Engineer: The target is a DUF982 domain-containing protein from Rhizobium sp. Root1220, possibly just one domain of it. The binder is an antibody Fv.

Target sequence: MRWTAPVAIRIGKRSSEFVHGPDEAIFFLEHRWPCNKGAQFEVARRRCVEAINQLEHPETAREAFIAAADEAKVLA

Starting design: VH: EVQLQQSGTVLARPGASVKMSCEASGYTFTEQDIHWVKQRPGQGLEWIGAILVRLNVASYIQKFKGKAKLTAVTSTTSVYMELSSLTNEDSAVYYCTLGQSNGAFAYWGQGTLVTVSA VL: EIVLTQSPVTLSVTPGDSVSLSCRASRDVDDYLHWFQQTSHESPRLLIKYANERASGIPSRFSGSGSGTDFTLSINSVETEDFGMYFCQQDEEFSYTFGGGTKLEIK

Here is the predicted structure of the unmutated complex.
């Protein structure tokens, strides 16, 4: 499952990475995300799981992931 | 003591599917991902992907999307990997391992040998 | 993807020798580089994490150094149980990759 365009993120000391879909995104949200997790993080987590389970359009999860990345200041 | 116990050797024919298991113990199952690594005979190690057991969702490198399927069963603290459309390239030992902080794999299963032959 | 190149491919030594194994990354991986040992037909064993931190239970004769693109695993006074394969692995990127390995064999 792939987004039409990847999302570039940079977390901590790691180099920027391209995230290509909700399955990759959920991994970053669960295990790499900065500590101050806000409302957009929770929305993005839910939307990505829904997209993986084919209950939501993948591009809706992309929009939510971008909002979470902006909230966490990890958009590259 | 953390342990990952894998299922036994599989002999399969080309085109078939195989499902192998990794049973975890000695830690809180839902707090860590289980990763899978492939090792062909005389070859190095290749990361396949990981399953986030809490959410029962997995991510794979592109090469294994459609080839491997990871699922988790919390009640038995087990993860399963199914390999489909087997070819000789799939003959390997497959390890499950724990990714503390997603990369320093400190705990490994004993491996499951898969042999694909006509 | 990040390619890890290990050298030498094979290293033949006598017990008691000290050796250094090299791992070069195709891109800067900071200190997100780990080392594994695999002896006989057993599962890999984590030796060094984050370039220079020994994993639990690893003897002090193993040490790691480096950052960025060049990394070294050092074994001070090789013992007979140390012969086998050594792999480096990066976790700087999601798509984890391993080096091709260095075989440490008895001379």

Where on the target is the site?

Analyst: It centers on a helical stretch bearing Asp23, Ile26, Phe27, Phe28, Glu30, His31 and Arg32, with Arg45, Val49 and Ile52 on another. It also includes Arg2, a loop carrying Lys13, Arg14 and Ser15, and Glu17 on a strand. Every structure and outcome here is computed, and none is measured.

Target residues have no prefix, while H: and L: mark the binder's heavy and light chains, numbered sequentially rather than by an antibody scheme. Each round is compared with the reference, the best design so far.

Engineer: Could H:V57T boost predicted binding to the target?

Analyst: No, it is predicted to reduce binding sharply. H:Val57, in CDR-H2, rests against Ile26 and Ile52. Threonine has nearly the same shape but trades a methyl for a hydroxyl, and the variant has no reliable predicted pose. I infer that a polar group is poorly tolerated against those hydrophobic side chains.

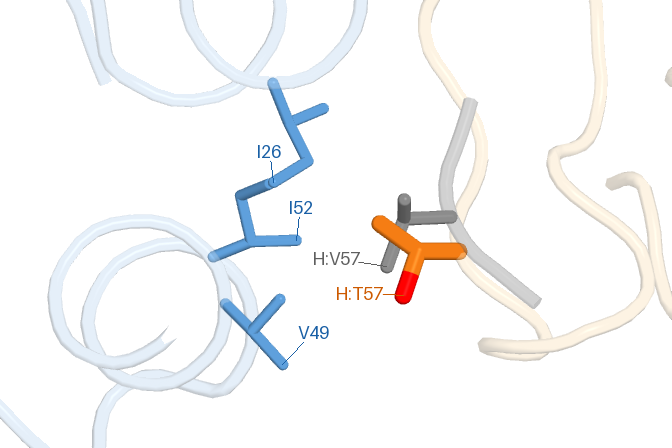
H:V57T beside target Ile26, Val49 and Ile52, with the old side chain gray, the new one orange and target residues blue. In every panel, a dashed line is a polar contact in that particular model; the description keeps to bonds found in a majority of the models.

Engineer: Would H:A58V be a gain or a loss?

Analyst: A large predicted loss. H:Ala58, also in CDR-H2, only grazes Asp23, and with valine the complex becomes uncertain. So faint a contact doesn't explain the drop. A bigger side chain may disturb the loop itself.

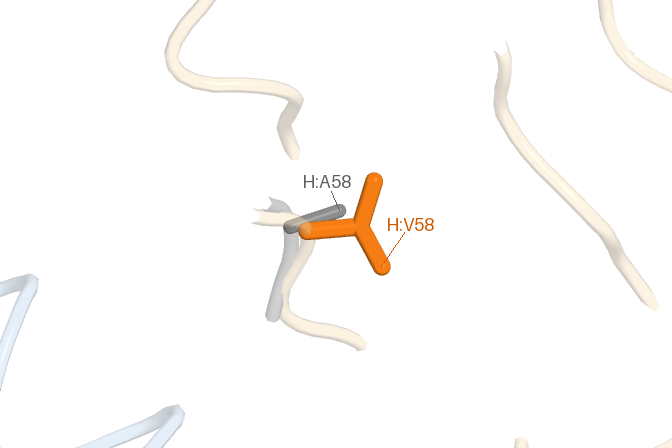
H:A58V, with no target residue close enough to be drawn.

Engineer: Does H:D33Y tend to improve binding or spoil it?

Analyst: It is predicted to spoil it badly. H:Asp33, in CDR-H1, lies against His31 and hydrogen-bonds to it. With tyrosine, no dependable binding arrangement emerges. The swap removes a negative charge and adds a bulky ring, and either could be responsible.

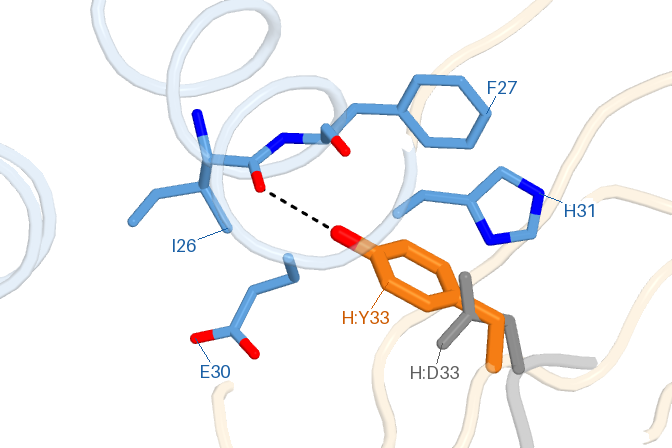
H:D33Y with target Ile26, Phe27, Glu30 and His31.

Engineer: Does the L:E92P variant enhance binding?

Analyst: No, it reduces predicted binding. L:Glu92, in CDR-L3, makes a backbone hydrogen bond to Arg14 and both touches and hydrogen-bonds to Ser15, though it sits near the like charge of Glu17. The proline variant cannot be placed with confidence. Proline lacks a backbone NH and restricts the chain's shape, which probably suits this close pairing of loops poorly.

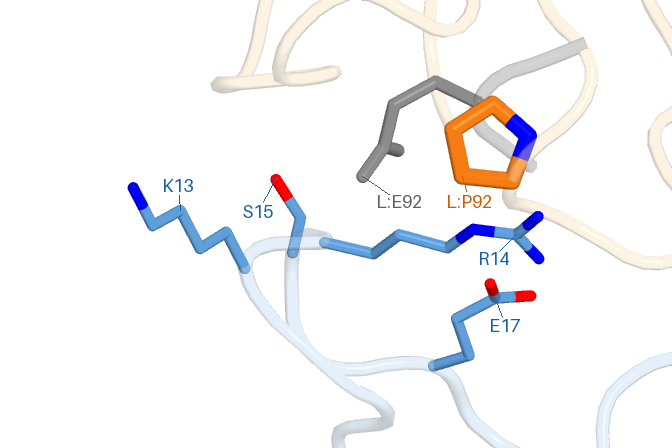
L:E92P with target Lys13, Arg14, Ser15 and Glu17.

Engineer: Would replacing the reference with L:D91Q improve our hit?

Analyst: No, it is a major predicted setback. L:Asp91, in CDR-L3, holds Arg14 through a salt bridge and a backbone hydrogen bond. Glutamine is longer and neutral, so it cannot form that bridge, and its pose is unresolved. The charge pair looks like an anchor.

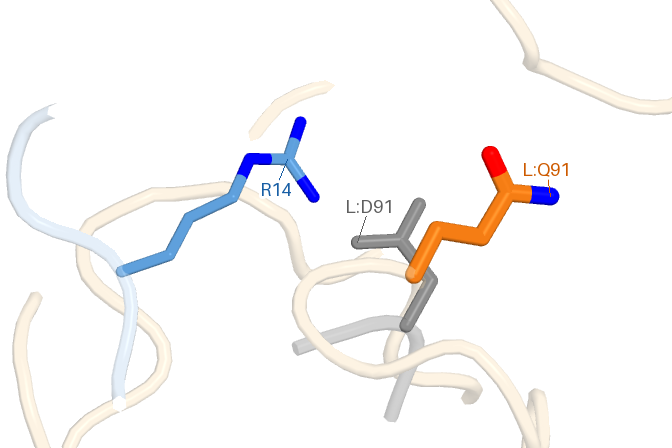
L:D91Q with target Arg14.

Engineer: Could H:D33A strengthen binding?

Analyst: No, it is expected to weaken it greatly. Alanine has no side-chain group to take over the hydrogen bond to His31, and again there is no trustworthy pose. Since both a small and a large neutral residue fare badly, the acidic group probably matters more than simply avoiding bulk.

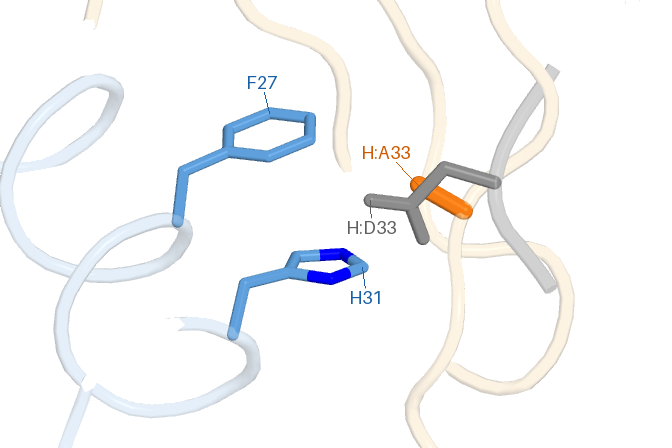
H:D33A with target Phe27 and His31.

Engineer: Is H:L52W a gain or a loss?

Analyst: A predicted loss. H:Leu52, in CDR-H2, nestles against Ile26, Glu30 and His31. Tryptophan offers more hydrophobic surface, yet leaves the docking in doubt. Its broad, rigid ring may not fit where leucine does.

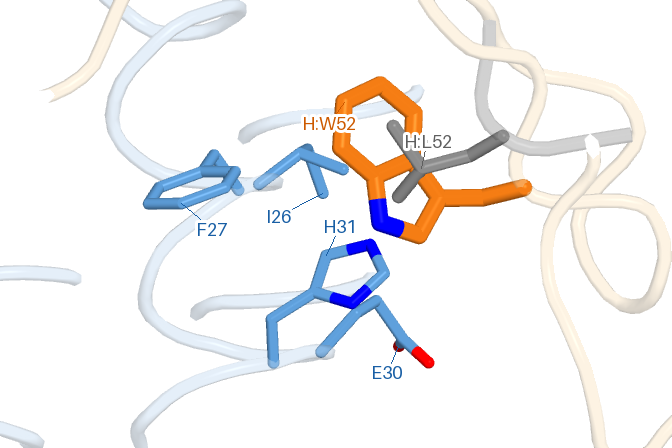
H:L52W with target Ile26, Phe27, Glu30 and His31.

Engineer: Would H:V57K tend to improve things or spoil them?

Analyst: It is expected to spoil binding severely. Lysine puts a long, charged side chain where valine meets Ile26 and Ile52, and no convincing complex results. Together with threonine, it suggests that this spot needs a nonpolar residue.

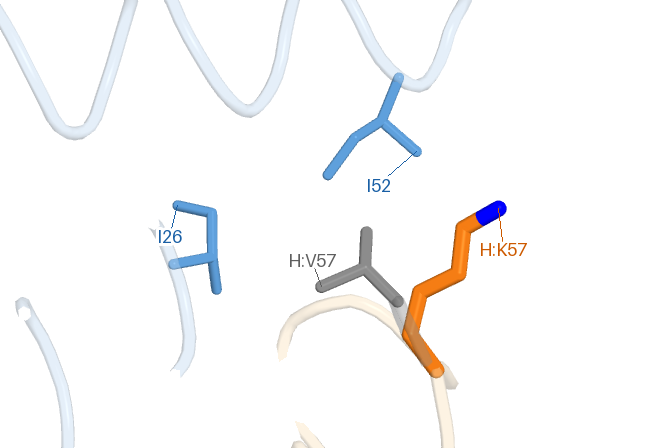
H:V57K with target Ile26 and Ile52.

Engineer: Does H:R54H enhance binding?

Analyst: No, predicted binding is about the same. H:Arg54, in CDR-H2, forms a salt bridge with Glu30 but lies near the positive Arg45. Histidine hydrogen-bonds to Glu30 without that repulsion, and H:Ser101 gains contact with His31. Giving up an attraction and a repulsion together may roughly cancel. The reference is still the starting design.

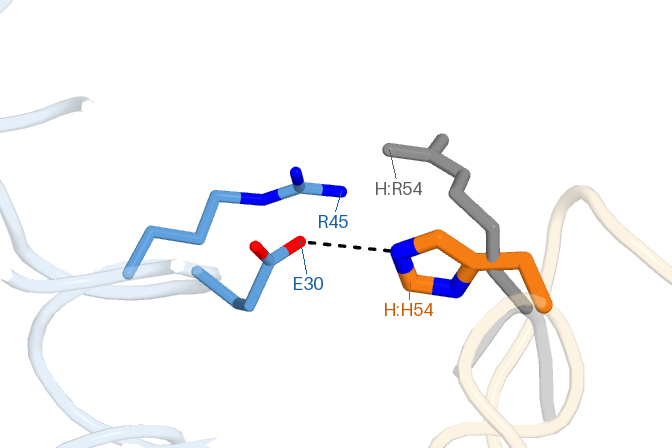
H:R54H with target Glu30 and Arg45.

Engineer: Would a variant with both H:H35F and H:A58K improve on the reference?

Analyst: No, it is a predicted setback. H:His35, in CDR-H1, just brushes Phe27, as H:Ala58 does Asp23. One could imagine ring packing from phenylalanine and a salt bridge from lysine, but the pose is too uncertain to support either. The blame can't be divided, although both variants that enlarge H:Ala58 fare worse.

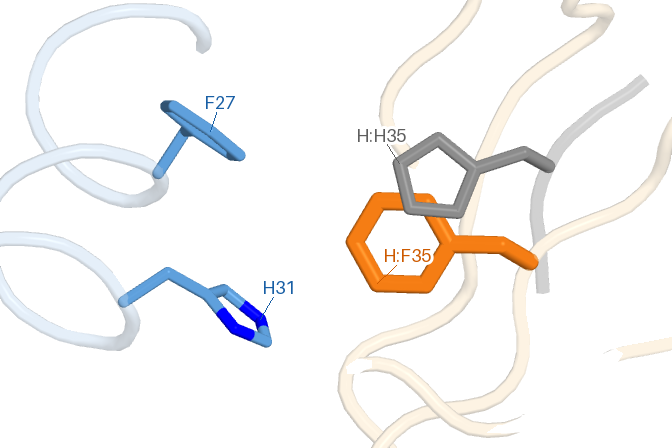
H:H35F with target Phe27 and His31.

Engineer: Could L:E92H together with L:E93R boost binding?

Analyst: No, they are predicted to reduce it by a wide margin. L:Glu92 bonds to Arg14 and Ser15, and its CDR-L3 neighbor L:Glu93 leans on Glu17. Removing acids near Glu17 sounds helpful, but the variant finds no credible pose. Making this loop more positive may be unwelcome near Lys13 and Arg14, though neither swap is isolated.

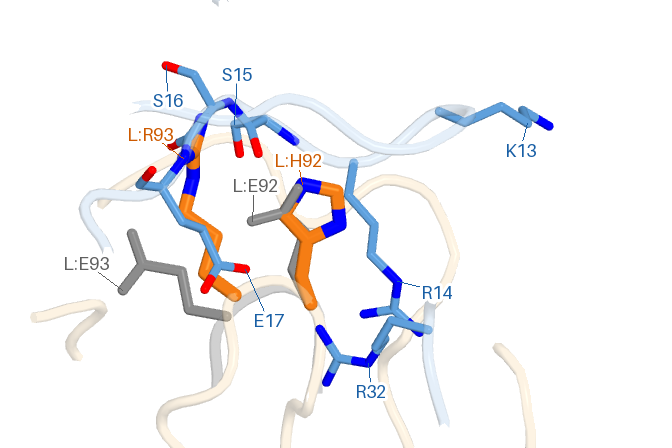
L:E92H and L:E93R laid onto the earlier design's pose, with target Lys13, Arg14, Ser15, Ser16, Glu17 and Arg32.

Engineer: Would H:D33E be a gain or a loss?

Analyst: A predicted gain, and it becomes the reference. Glutamate keeps aspartate's hydrogen bond to His31, and also packs against Phe27 and forms a salt bridge with Arg32. The same charge with one more methylene seems to give useful reach, whereas tyrosine and alanine discard the charge.

The wider interface shifts too. H:Glu31 gains a backbone hydrogen bond to His31, H:Ala50 meets Phe27, and H:Ser59 hydrogen-bonds to Asp23. In the framework, H:Gln62 loses its hydrogen bond to Arg2, and H:Lys65 its salt bridges with Asp23 and Glu24.

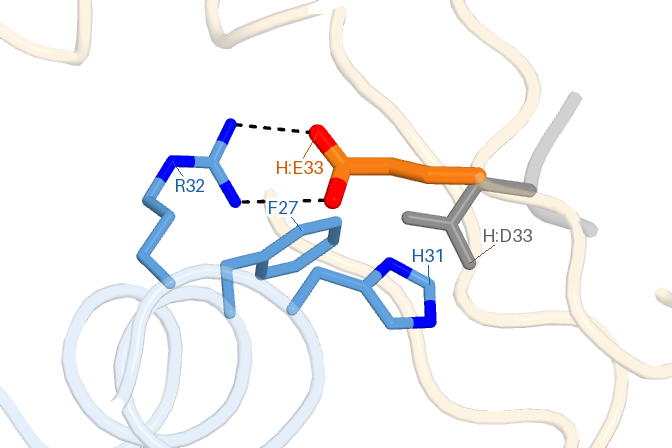
H:D33E with target Phe27, His31 and Arg32.

Engineer: Do H:N102Q and L:E92V together tend to improve binding or spoil it?

Analyst: They are predicted to improve it, and both join H:D33E in the reference. H:Asn102, in CDR-H3, now touches and hydrogen-bonds to Arg32. The longer glutamine stays against Arg32 but hydrogen-bonds to Arg14 instead. L:Glu92 by now only skims Arg14, Ser16 and Glu17, whereas valine packs against Arg14 and makes a backbone-to-backbone hydrogen bond with Ser15. Unlike proline it keeps the backbone NH, and it is more compact than histidine.

Elsewhere, H:Leu55 picks up contact with Val49, H:Val57 with Asp23 and L:Asp30 with Lys13, while H:Leu52 leaves His31 and H:Ser59 leaves Asp23. Neither swap can take the credit alone.

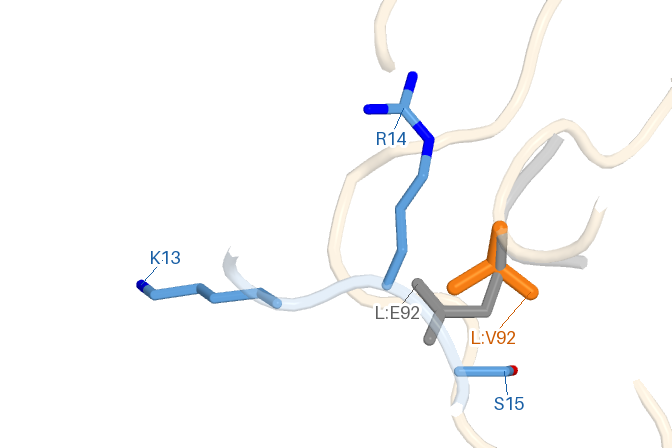
L:E92V with target Lys13, Arg14 and Ser15, the old binder laid onto the new pose.

Engineer: Does the L:Y32F variant enhance binding?

Analyst: Yes, it enhances predicted binding and is carried forward. L:Tyr32, in CDR-L1, lies against Lys13 and Arg14, and phenylalanine does the same, so the contacts don't explain the gain. Perhaps the ring does the work against those long side chains, while the hydroxyl costs something to bury.

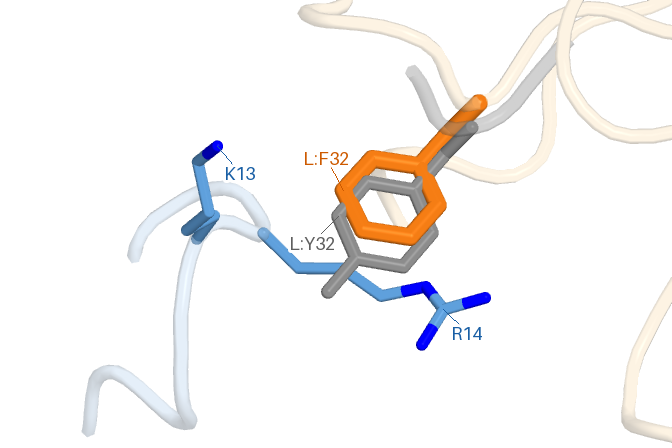
L:Y32F with target Lys13 and Arg14.

Engineer: Would replacing the reference with H:Q32H improve our hit?

Analyst: No, it is a large predicted setback, so the reference stands. H:Gln32, in CDR-H1, is only fleetingly near His31, and histidine makes no consistent target contact. L:Glu93 gains contact with Glu17 and L:Phe94 with Phe28, but L:Val92 loses its backbone hydrogen bond with Ser15. The harm may be indirect, perhaps through a shift in how the Fv sits.

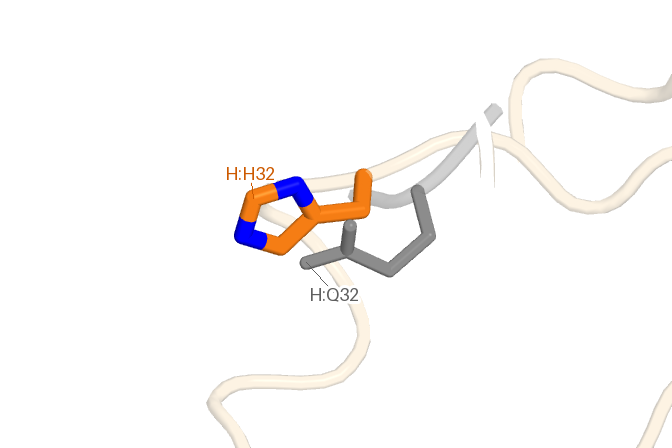
H:Q32H, with no target residue close enough to be drawn.

Engineer: Which design is best overall?

Analyst: The one carrying H:D33E, H:N102Q, L:E92V and L:Y32F. It is predicted to bind far better than the start, with a confidently modelled interface.

Final design: VH: EVQLQQSGTVLARPGASVKMSCEASGYTFTEQEIHWVKQRPGQGLEWIGAILVRLNVASYIQKFKGKAKLTAVTSTTSVYMELSSLTNEDSAVYYCTLGQSQGAFAYWGQGTLVTVSA VL: EIVLTQSPVTLSVTPGDSVSLSCRASRDVDDFLHWFQQTSHESPRLLIKYANERASGIPSRFSGSGSGTDFTLSINSVETEDFGMYFCQQDVEFSYTFGGGTKLEIK

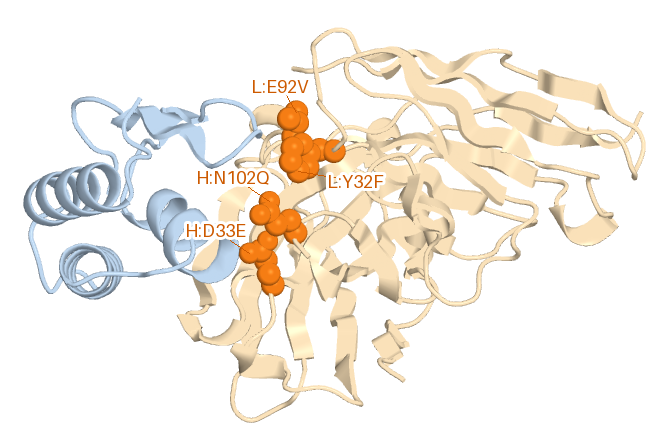
The whole final complex, with the target pale blue, the binder pale orange and side chains that differ from the start as orange spheres.

Engineer: What does this target want from a binder?

Analyst: The predictions favor well-placed acids facing its basic residues: H:Glu33 reaching His31 and Arg32, and L:Asp91 pairing with Arg14. L:Asp30 also pairs with Lys13, though no swap probes it.

On the helices, they favor modest aliphatic side chains, with H:Leu52 and H:Leu55 on Ile26 and H:Val57 on Ile52. Glu30 accepts either arginine or histidine at H:54. Against Lys13 and Arg14, phenylalanine beats tyrosine at L:32, and L:Val92 and H:Gln102 are favored as a pair. CDR-L3 also supplies backbone hydrogen bonds to Arg14, Ser15 and Glu17, while L:Phe94 covers Phe27 and L:Tyr96 hydrogen-bonds to Arg32.

They argue against neutralizing H:33 or L:91, polar residues at H:57, tryptophan at H:52, proline at L:92, and histidine with arginine at L:92 and L:93. They also favor keeping H:Gln32 and H:Ala58, since a residue that hardly touches the target can still be costly to change.